# Shaping a minibinder against a DUF302 domain-containing protein

The target was a DUF302 domain-containing protein.

Target sequence: MQKVEQELQKEGFKILTTIDAQAKFKEKLDIDFPKYMILGACNPKLAHKAISTEWNIGLLLPCNVIVYEKNNKVWVGIMKPTAAMSSVENEALEGLASEVEAKLKRTFDNI

Starting binder: QELPMIWVKAKTMQQLVSLLRQLMAIDDDDDDGAAERRKRRIFREFERLIDRVTREGEAALAQ

Here is the predicted structure of the unmutated complex.
């Protein structure tokens, strides 16, 4: 996790929220679930630009990343920004979505 | 690949987050059988979604 945070910060992202699913399933149901984290990562400059372009994009922010164990592997799942932003149907966001996607791809390529 | 990275559909990601938020909102003080059933339904749905995401990611990486 600390490596993930460091690499996100290199691209201007800050982790604003975390949900530890393993801990929550143990707390609420007494289930021993594999490690599973959901992160809300936000690049403030890009987020401001996105909201200024399309107010309703706030429903899709921050960018969600999951990191979890399954099948004896650690997986990183990322909400694809270009696909997510296309659902808002605002073409002015296309370049911004591509920039965010490139930054996230670089982040996880370096881990 | 040393750490598999997968793209997750926005809808699926929103569903995963929503399920966990719903779980956290259930009040355990009410020893209510309905609350326990709701928590277990949330767990089953969460598990189902992760299985699908992982299967789709494995298929994408195999290409």

All structures and outcomes below are computed predictions, plausible but not verified by measurement.

## The binder's helices and connecting loop

The first design, Asp51Glu in the binder's second helix, came out level with the start in the prediction. Asp51 had formed a salt bridge with target Lys70, whereas the longer glutamate only grazed that lysine. The bridge apparently mattered little, and the start remained the running best.

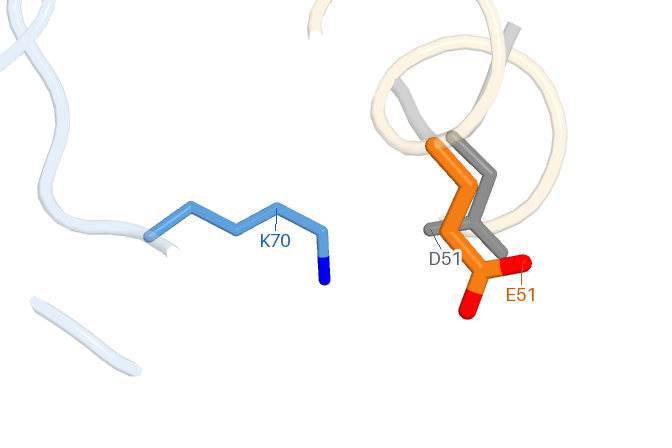
Asp51Glu beside target Lys70, with the old side chain gray, the new one orange and target residues blue. These views use one predicted model apiece and draw its polar contacts as dashes; the text follows the consensus of the predictions, so the two can differ.

Ile26Gln, Phe43Tyr and Glu47Tyr together left predicted binding about the same. Loop position 26 kept its hydrogen bond to target Lys28, which ran through the backbone. In the second helix, Tyr43 held target Phe25, Ile31 and Phe33 but lost Leu29, while Tyr47 settled against target Phe33 and hydrogen-bonded to Lys70. None was kept.

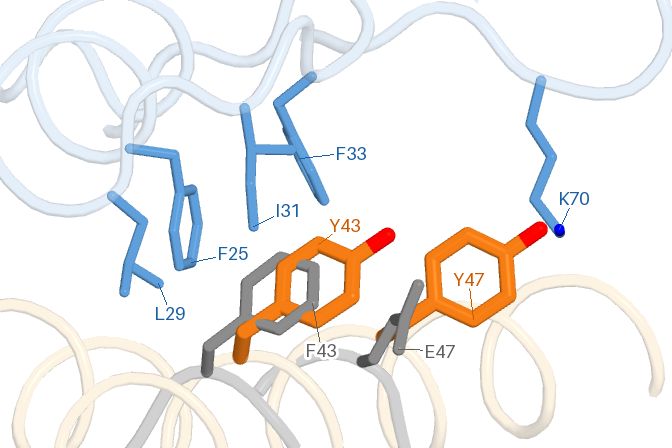
Phe43Tyr and Glu47Tyr with target Phe25, Leu29, Ile31, Phe33 and Lys70.

Asp28Leu with Glu36Asp was also computed to be neutral. In the loop, Leu28 traded a salt bridge with target Lys28 for packing against Glu27 and Lys28, so this charge pair too seemed replaceable. Either acid at binder position 36 merely brushed target Leu29.

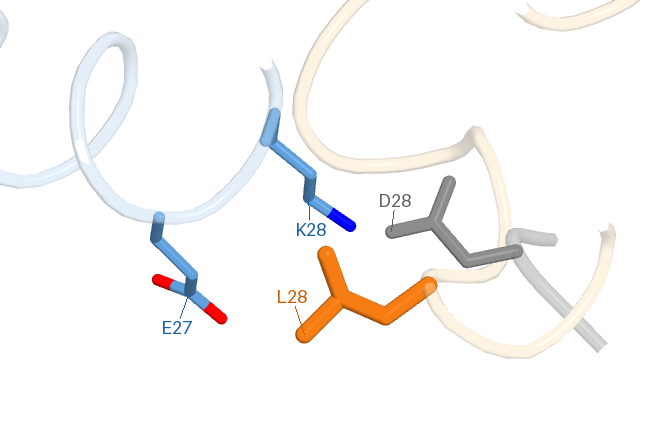
Asp28Leu with target Glu27 and Lys28.

A design with Arg40Leu, Phe43Asp and Glu58Ile, all in the second helix, was predicted to bind more weakly and could not be placed reliably on the target. Phe43 had nestled among target Phe25, Leu29, Ile31 and Phe33, a greasy patch ill suited to a charged aspartate. That was a plausible cause, although Glu58's hydrogen bond to target Asn71 and packing against Trp75 were also at stake. Arg40 had made little contact.

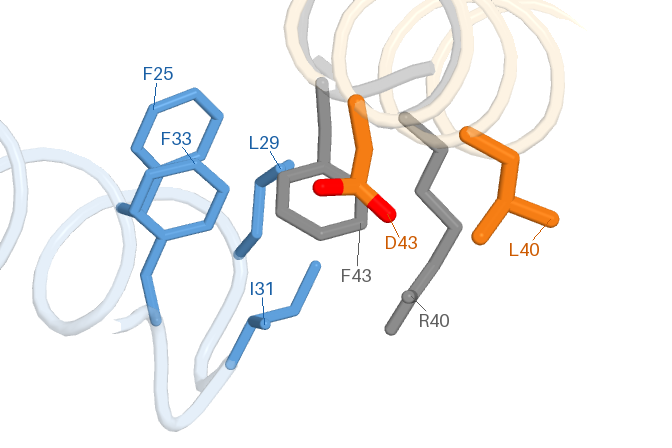
Phe43Asp and Arg40Leu with target Phe25, Leu29, Ile31 and Phe33.

Gln14Asn and Glu36Gly, one in each helix, made no real difference to the modelled interaction. The original side chains had only skimmed target Leu60 and Leu29, respectively, and their shorter replacements found no lasting partner.

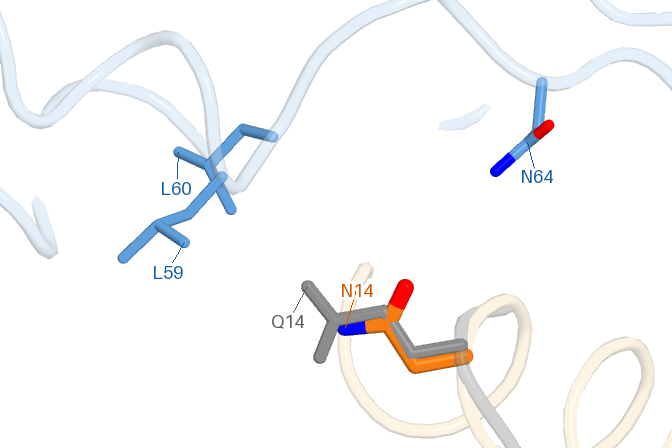
Gln14Asn with target Leu59, Leu60 and Asn64.

Met13Trp, Met24Gln and Phe43Ile came out behind in the prediction, with no dependable bound arrangement. In the first helix, Met13 had fitted among target Asn64, Ile66, Ile78 and Met79, and Met24 had rested on target Ile19 and Lys24. Tryptophan may have been too bulky, glutamine too polar, or isoleucine a poor substitute for Phe43's ring; the design could not separate these explanations.

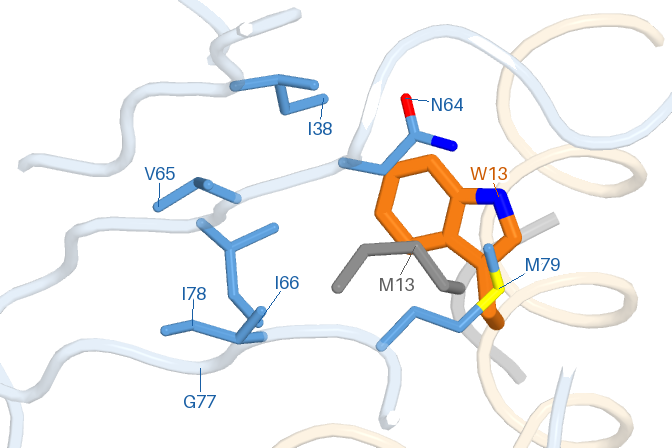
Met13Trp with target Asn64, Ile66, Ile78, Met79 and their neighbors.

## The binder's N-terminus, strand and first helix

Gln1Ser was predicted to bind more tightly and became the running best. The binder's terminal glutamine had lacked a stable partner, but serine lay against target Asp109, and binder Trp7 picked up target Pro81. A small polar residue may have settled more easily beside the aspartate. The Pro81 contact was a less likely explanation, having also appeared in neutral designs.

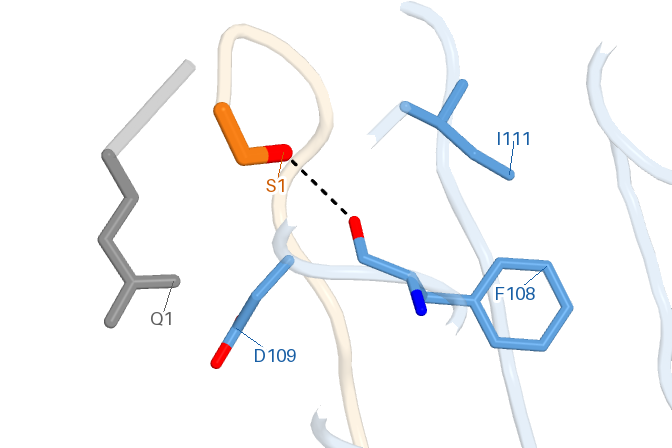
Gln1Ser with target Phe108, Asp109 and Ile111, the old binder laid onto the new pose.

With Leu3Ile and Leu20Met, predicted binding held steady. On the strand, Ile3 kept target Val74 and Val76 and exchanged Ile111 for Trp75. On the first helix, Met20 gained target Lys24 but lost Ile38, as did binder Val17. These swaps between hydrophobic residues mostly rearranged contacts and were not retained.

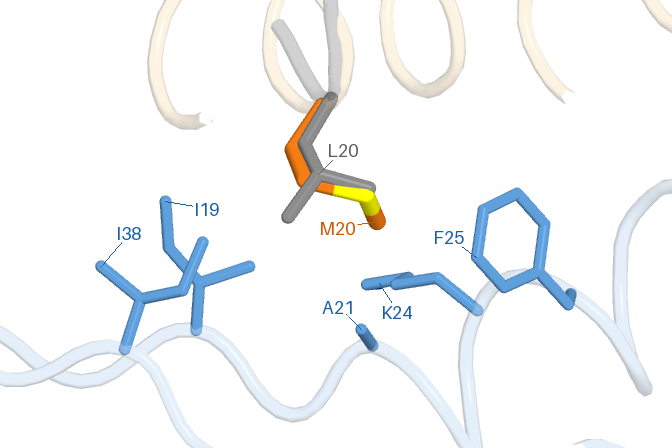
Leu20Met with target Ile19, Ala21, Lys24, Phe25 and Ile38.

The modelled interaction got stronger with Pro4Ala, Leu20Met and Leu23Phe, and all three were carried forward. Alanine has the backbone NH that proline lacks, and Ala4 added a backbone hydrogen bond with target Val74 to the existing one with Val76. Binder Glu2 also paired with that Val74 backbone. Met20 reached target Lys24, this time keeping Ile38, while the larger Phe23 covered target Leu29 as well as Lys24, Phe25 and Lys28. Extended strand pairing and fuller packing probably outweighed losses elsewhere, including binder Val8's backbone bond with target Lys80, but no single change could be credited.

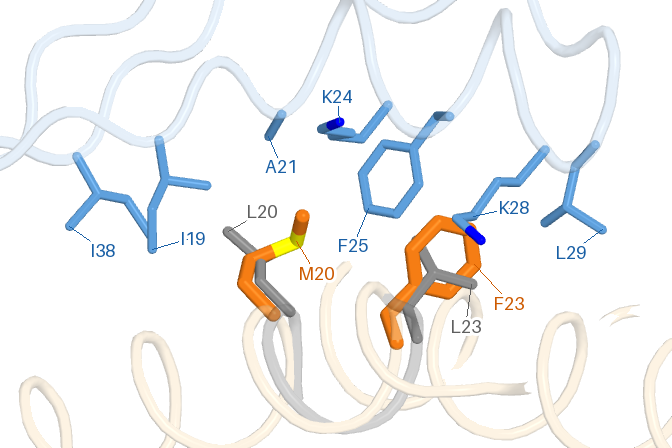
Leu20Met and Leu23Phe with target Lys24, Phe25, Lys28, Leu29, Ile38 and their neighbors.

Ala4Ile, Val8Met and Glu36Gln were together expected neither to help nor to hurt. Ile4 preserved the backbone pairing and added target Lys73. Met8 reached target Ile66 and Ile78 and restored the backbone bond with Lys80, while Gln36 stayed peripheral. Binder Trp7 lost target Met79 and binder Leu61 lost target Trp75, perhaps cancelling the gains.

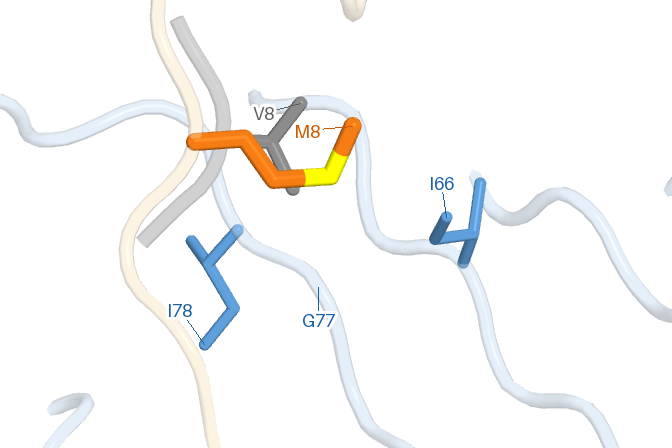
Val8Met with target Ile66, Gly77 and Ile78.

Phe23Asn with Val53Met was computed to be unfavorable. The small, polar Asn23 scarcely reached target Phe25 and Lys28, and binder Met20 lost target Ile38. Met53, in the second helix, gained packing against target Ile66 and Tyr68, so removal of the ring looked the likelier cause.

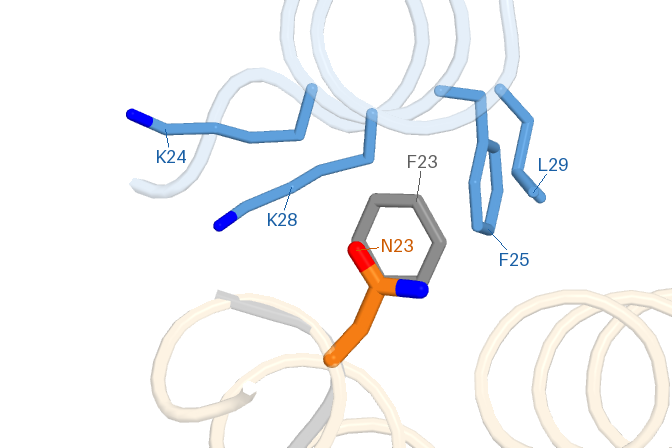
Phe23Asn with target Lys24, Phe25, Lys28 and Leu29.

## Along the target's strands and C-terminal helix

Leu3Met with Ile50Val came out ahead in the prediction and became the running best. Met3 kept target Val74 and Ile111 but gave up Phe108, while Val50, in the second helix, lay against target Tyr36 and Tyr68 just as isoleucine had. The contacts did not explain the gain.

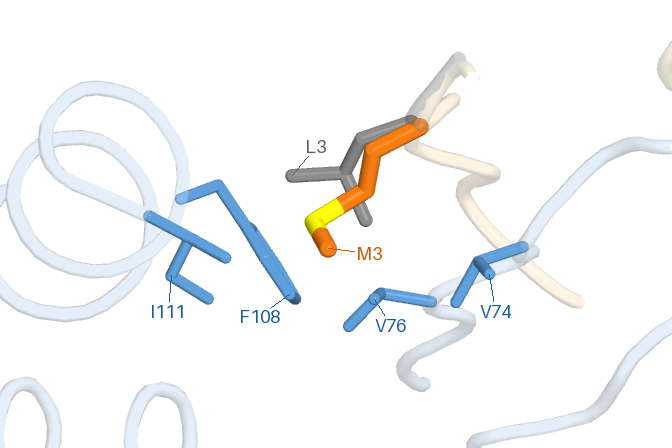
Leu3Met with target Val74, Val76, Phe108 and Ile111.

Leu16Ile and Asp28Asn gave a computed tie with the running best. In the first helix, Ile16 turned glancing contacts with target Ile38 and Ile66 into real packing, while uncharged Asn28 surrendered the salt bridge with target Lys28. The effects may have been small or offsetting.

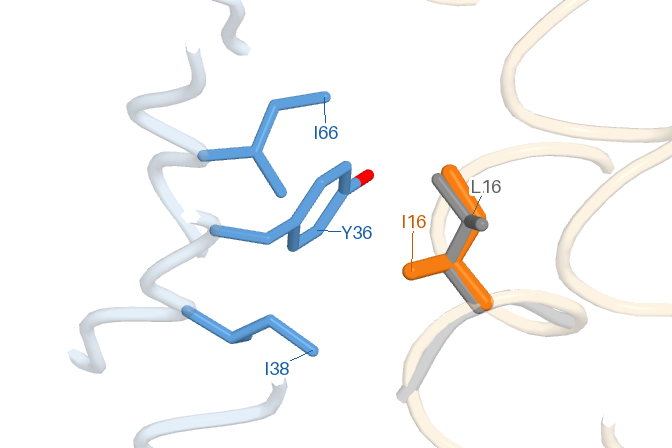
Leu16Ile with target Tyr36, Ile38 and Ile66.

The design with Phe46Glu, Thr54Arg and Gly57Met was predicted to bind far more weakly, and no trustworthy complex emerged. In the second helix, Phe46 had sat among target Ala21, Phe25, Phe33 and Tyr36. Thr54 had hydrogen-bonded to target Tyr68 and leaned on Lys70 and Trp75, and Gly57 had just skirted that tryptophan. Burying a charge, placing arginine near lysine and crowding the tryptophan could each have contributed.

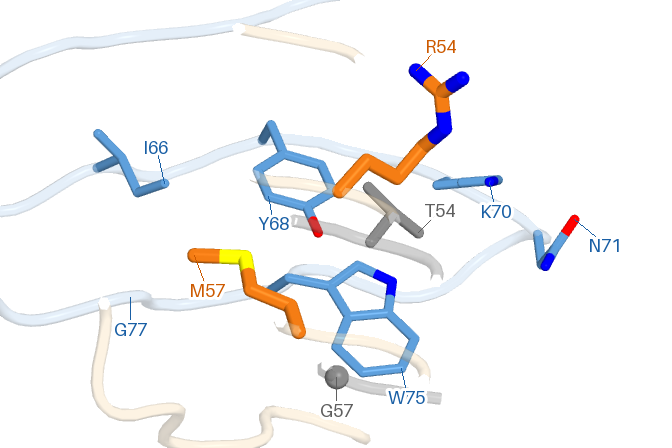
Thr54Arg and Gly57Met with target Tyr68, Lys70, Trp75 and their neighbors.

Met3Ile with Met5Pro left the modelled interaction essentially unchanged. On the strand, Ile3 kept target Ile111 but lost Val74. Pro5 met target Phe108 as methionine had, and binder Trp7 joined it there. The pair was not kept.

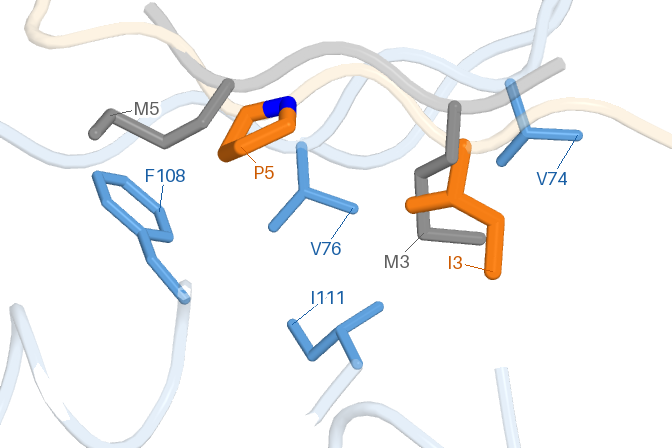
Met3Ile and Met5Pro with target Val74, Val76, Phe108 and Ile111.

Met5Pro alone was computed to be favorable and was kept. Pro5 touched target Ile111 as well as Phe108, and binder Met3 gained target Lys3. Binder Trp7 left target Met79 and Glu101 for Leu104 and Phe108. Proline's rigid ring may have seated the strand against this hydrophobic helix face, a benefit that Met3Ile had apparently cancelled in the previous design.

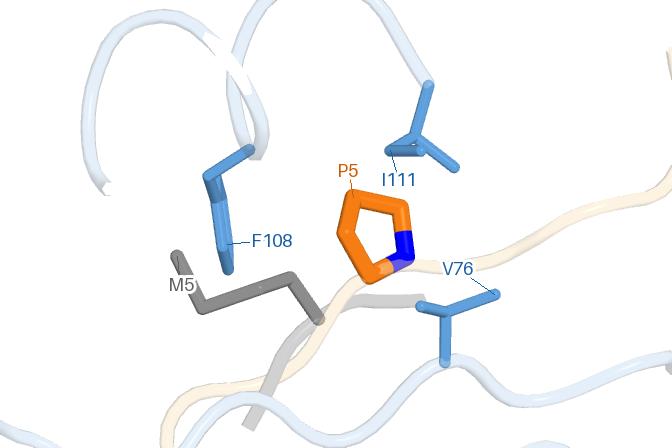
Met5Pro with target Val76, Phe108 and Ile111.

## The whole interface

The overall best design combined Gln1Ser, Leu3Met, Pro4Ala, Met5Pro, Leu20Met, Leu23Phe and Ile50Val. It was predicted to bind far more tightly than the start, with a confidently modelled interface.

Final binder: SEMAPIWVKAKTMQQLVSLMRQFMAIDDDDDDGAAERRKRRIFREFERLVDRVTREGEAALAQ

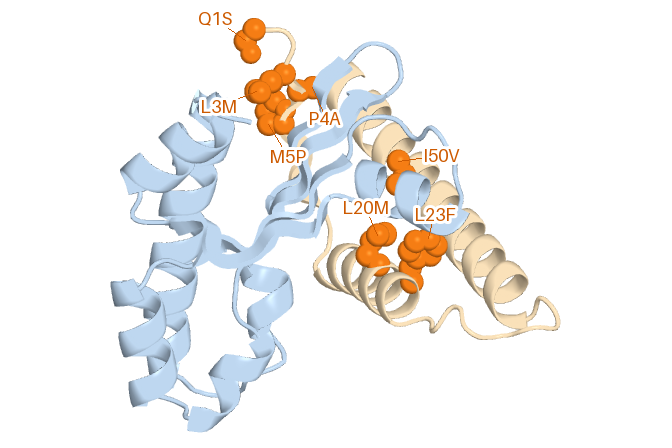
The final complex, with the target pale blue, the binder pale orange and side chains that differ from the start as orange spheres.

The predictions favored a binder strand whose positions 4, 6 and 8 paired with the backbone of target Val74, Val76, Ile78 and Lys80. They favored serine at 1 and proline at 5, the only gains traced to single changes, along with methionine over isoleucine at 3 and probably a free backbone NH at 4.

On the binder's helices, the favored designs had aromatic rings at 23, 43 and 46 around target Phe25, flexible hydrophobic residues at 13 and 20, valine at 50, and threonine at 54 bonded to target Tyr68. Binder positions 14 and 36 and the salt bridges from 28 and 51 tolerated change. The predictions argued against charged or small polar replacements for the three rings, and possibly against extra bulk at 13, 54 and 57, though each warning came from changes made in combination.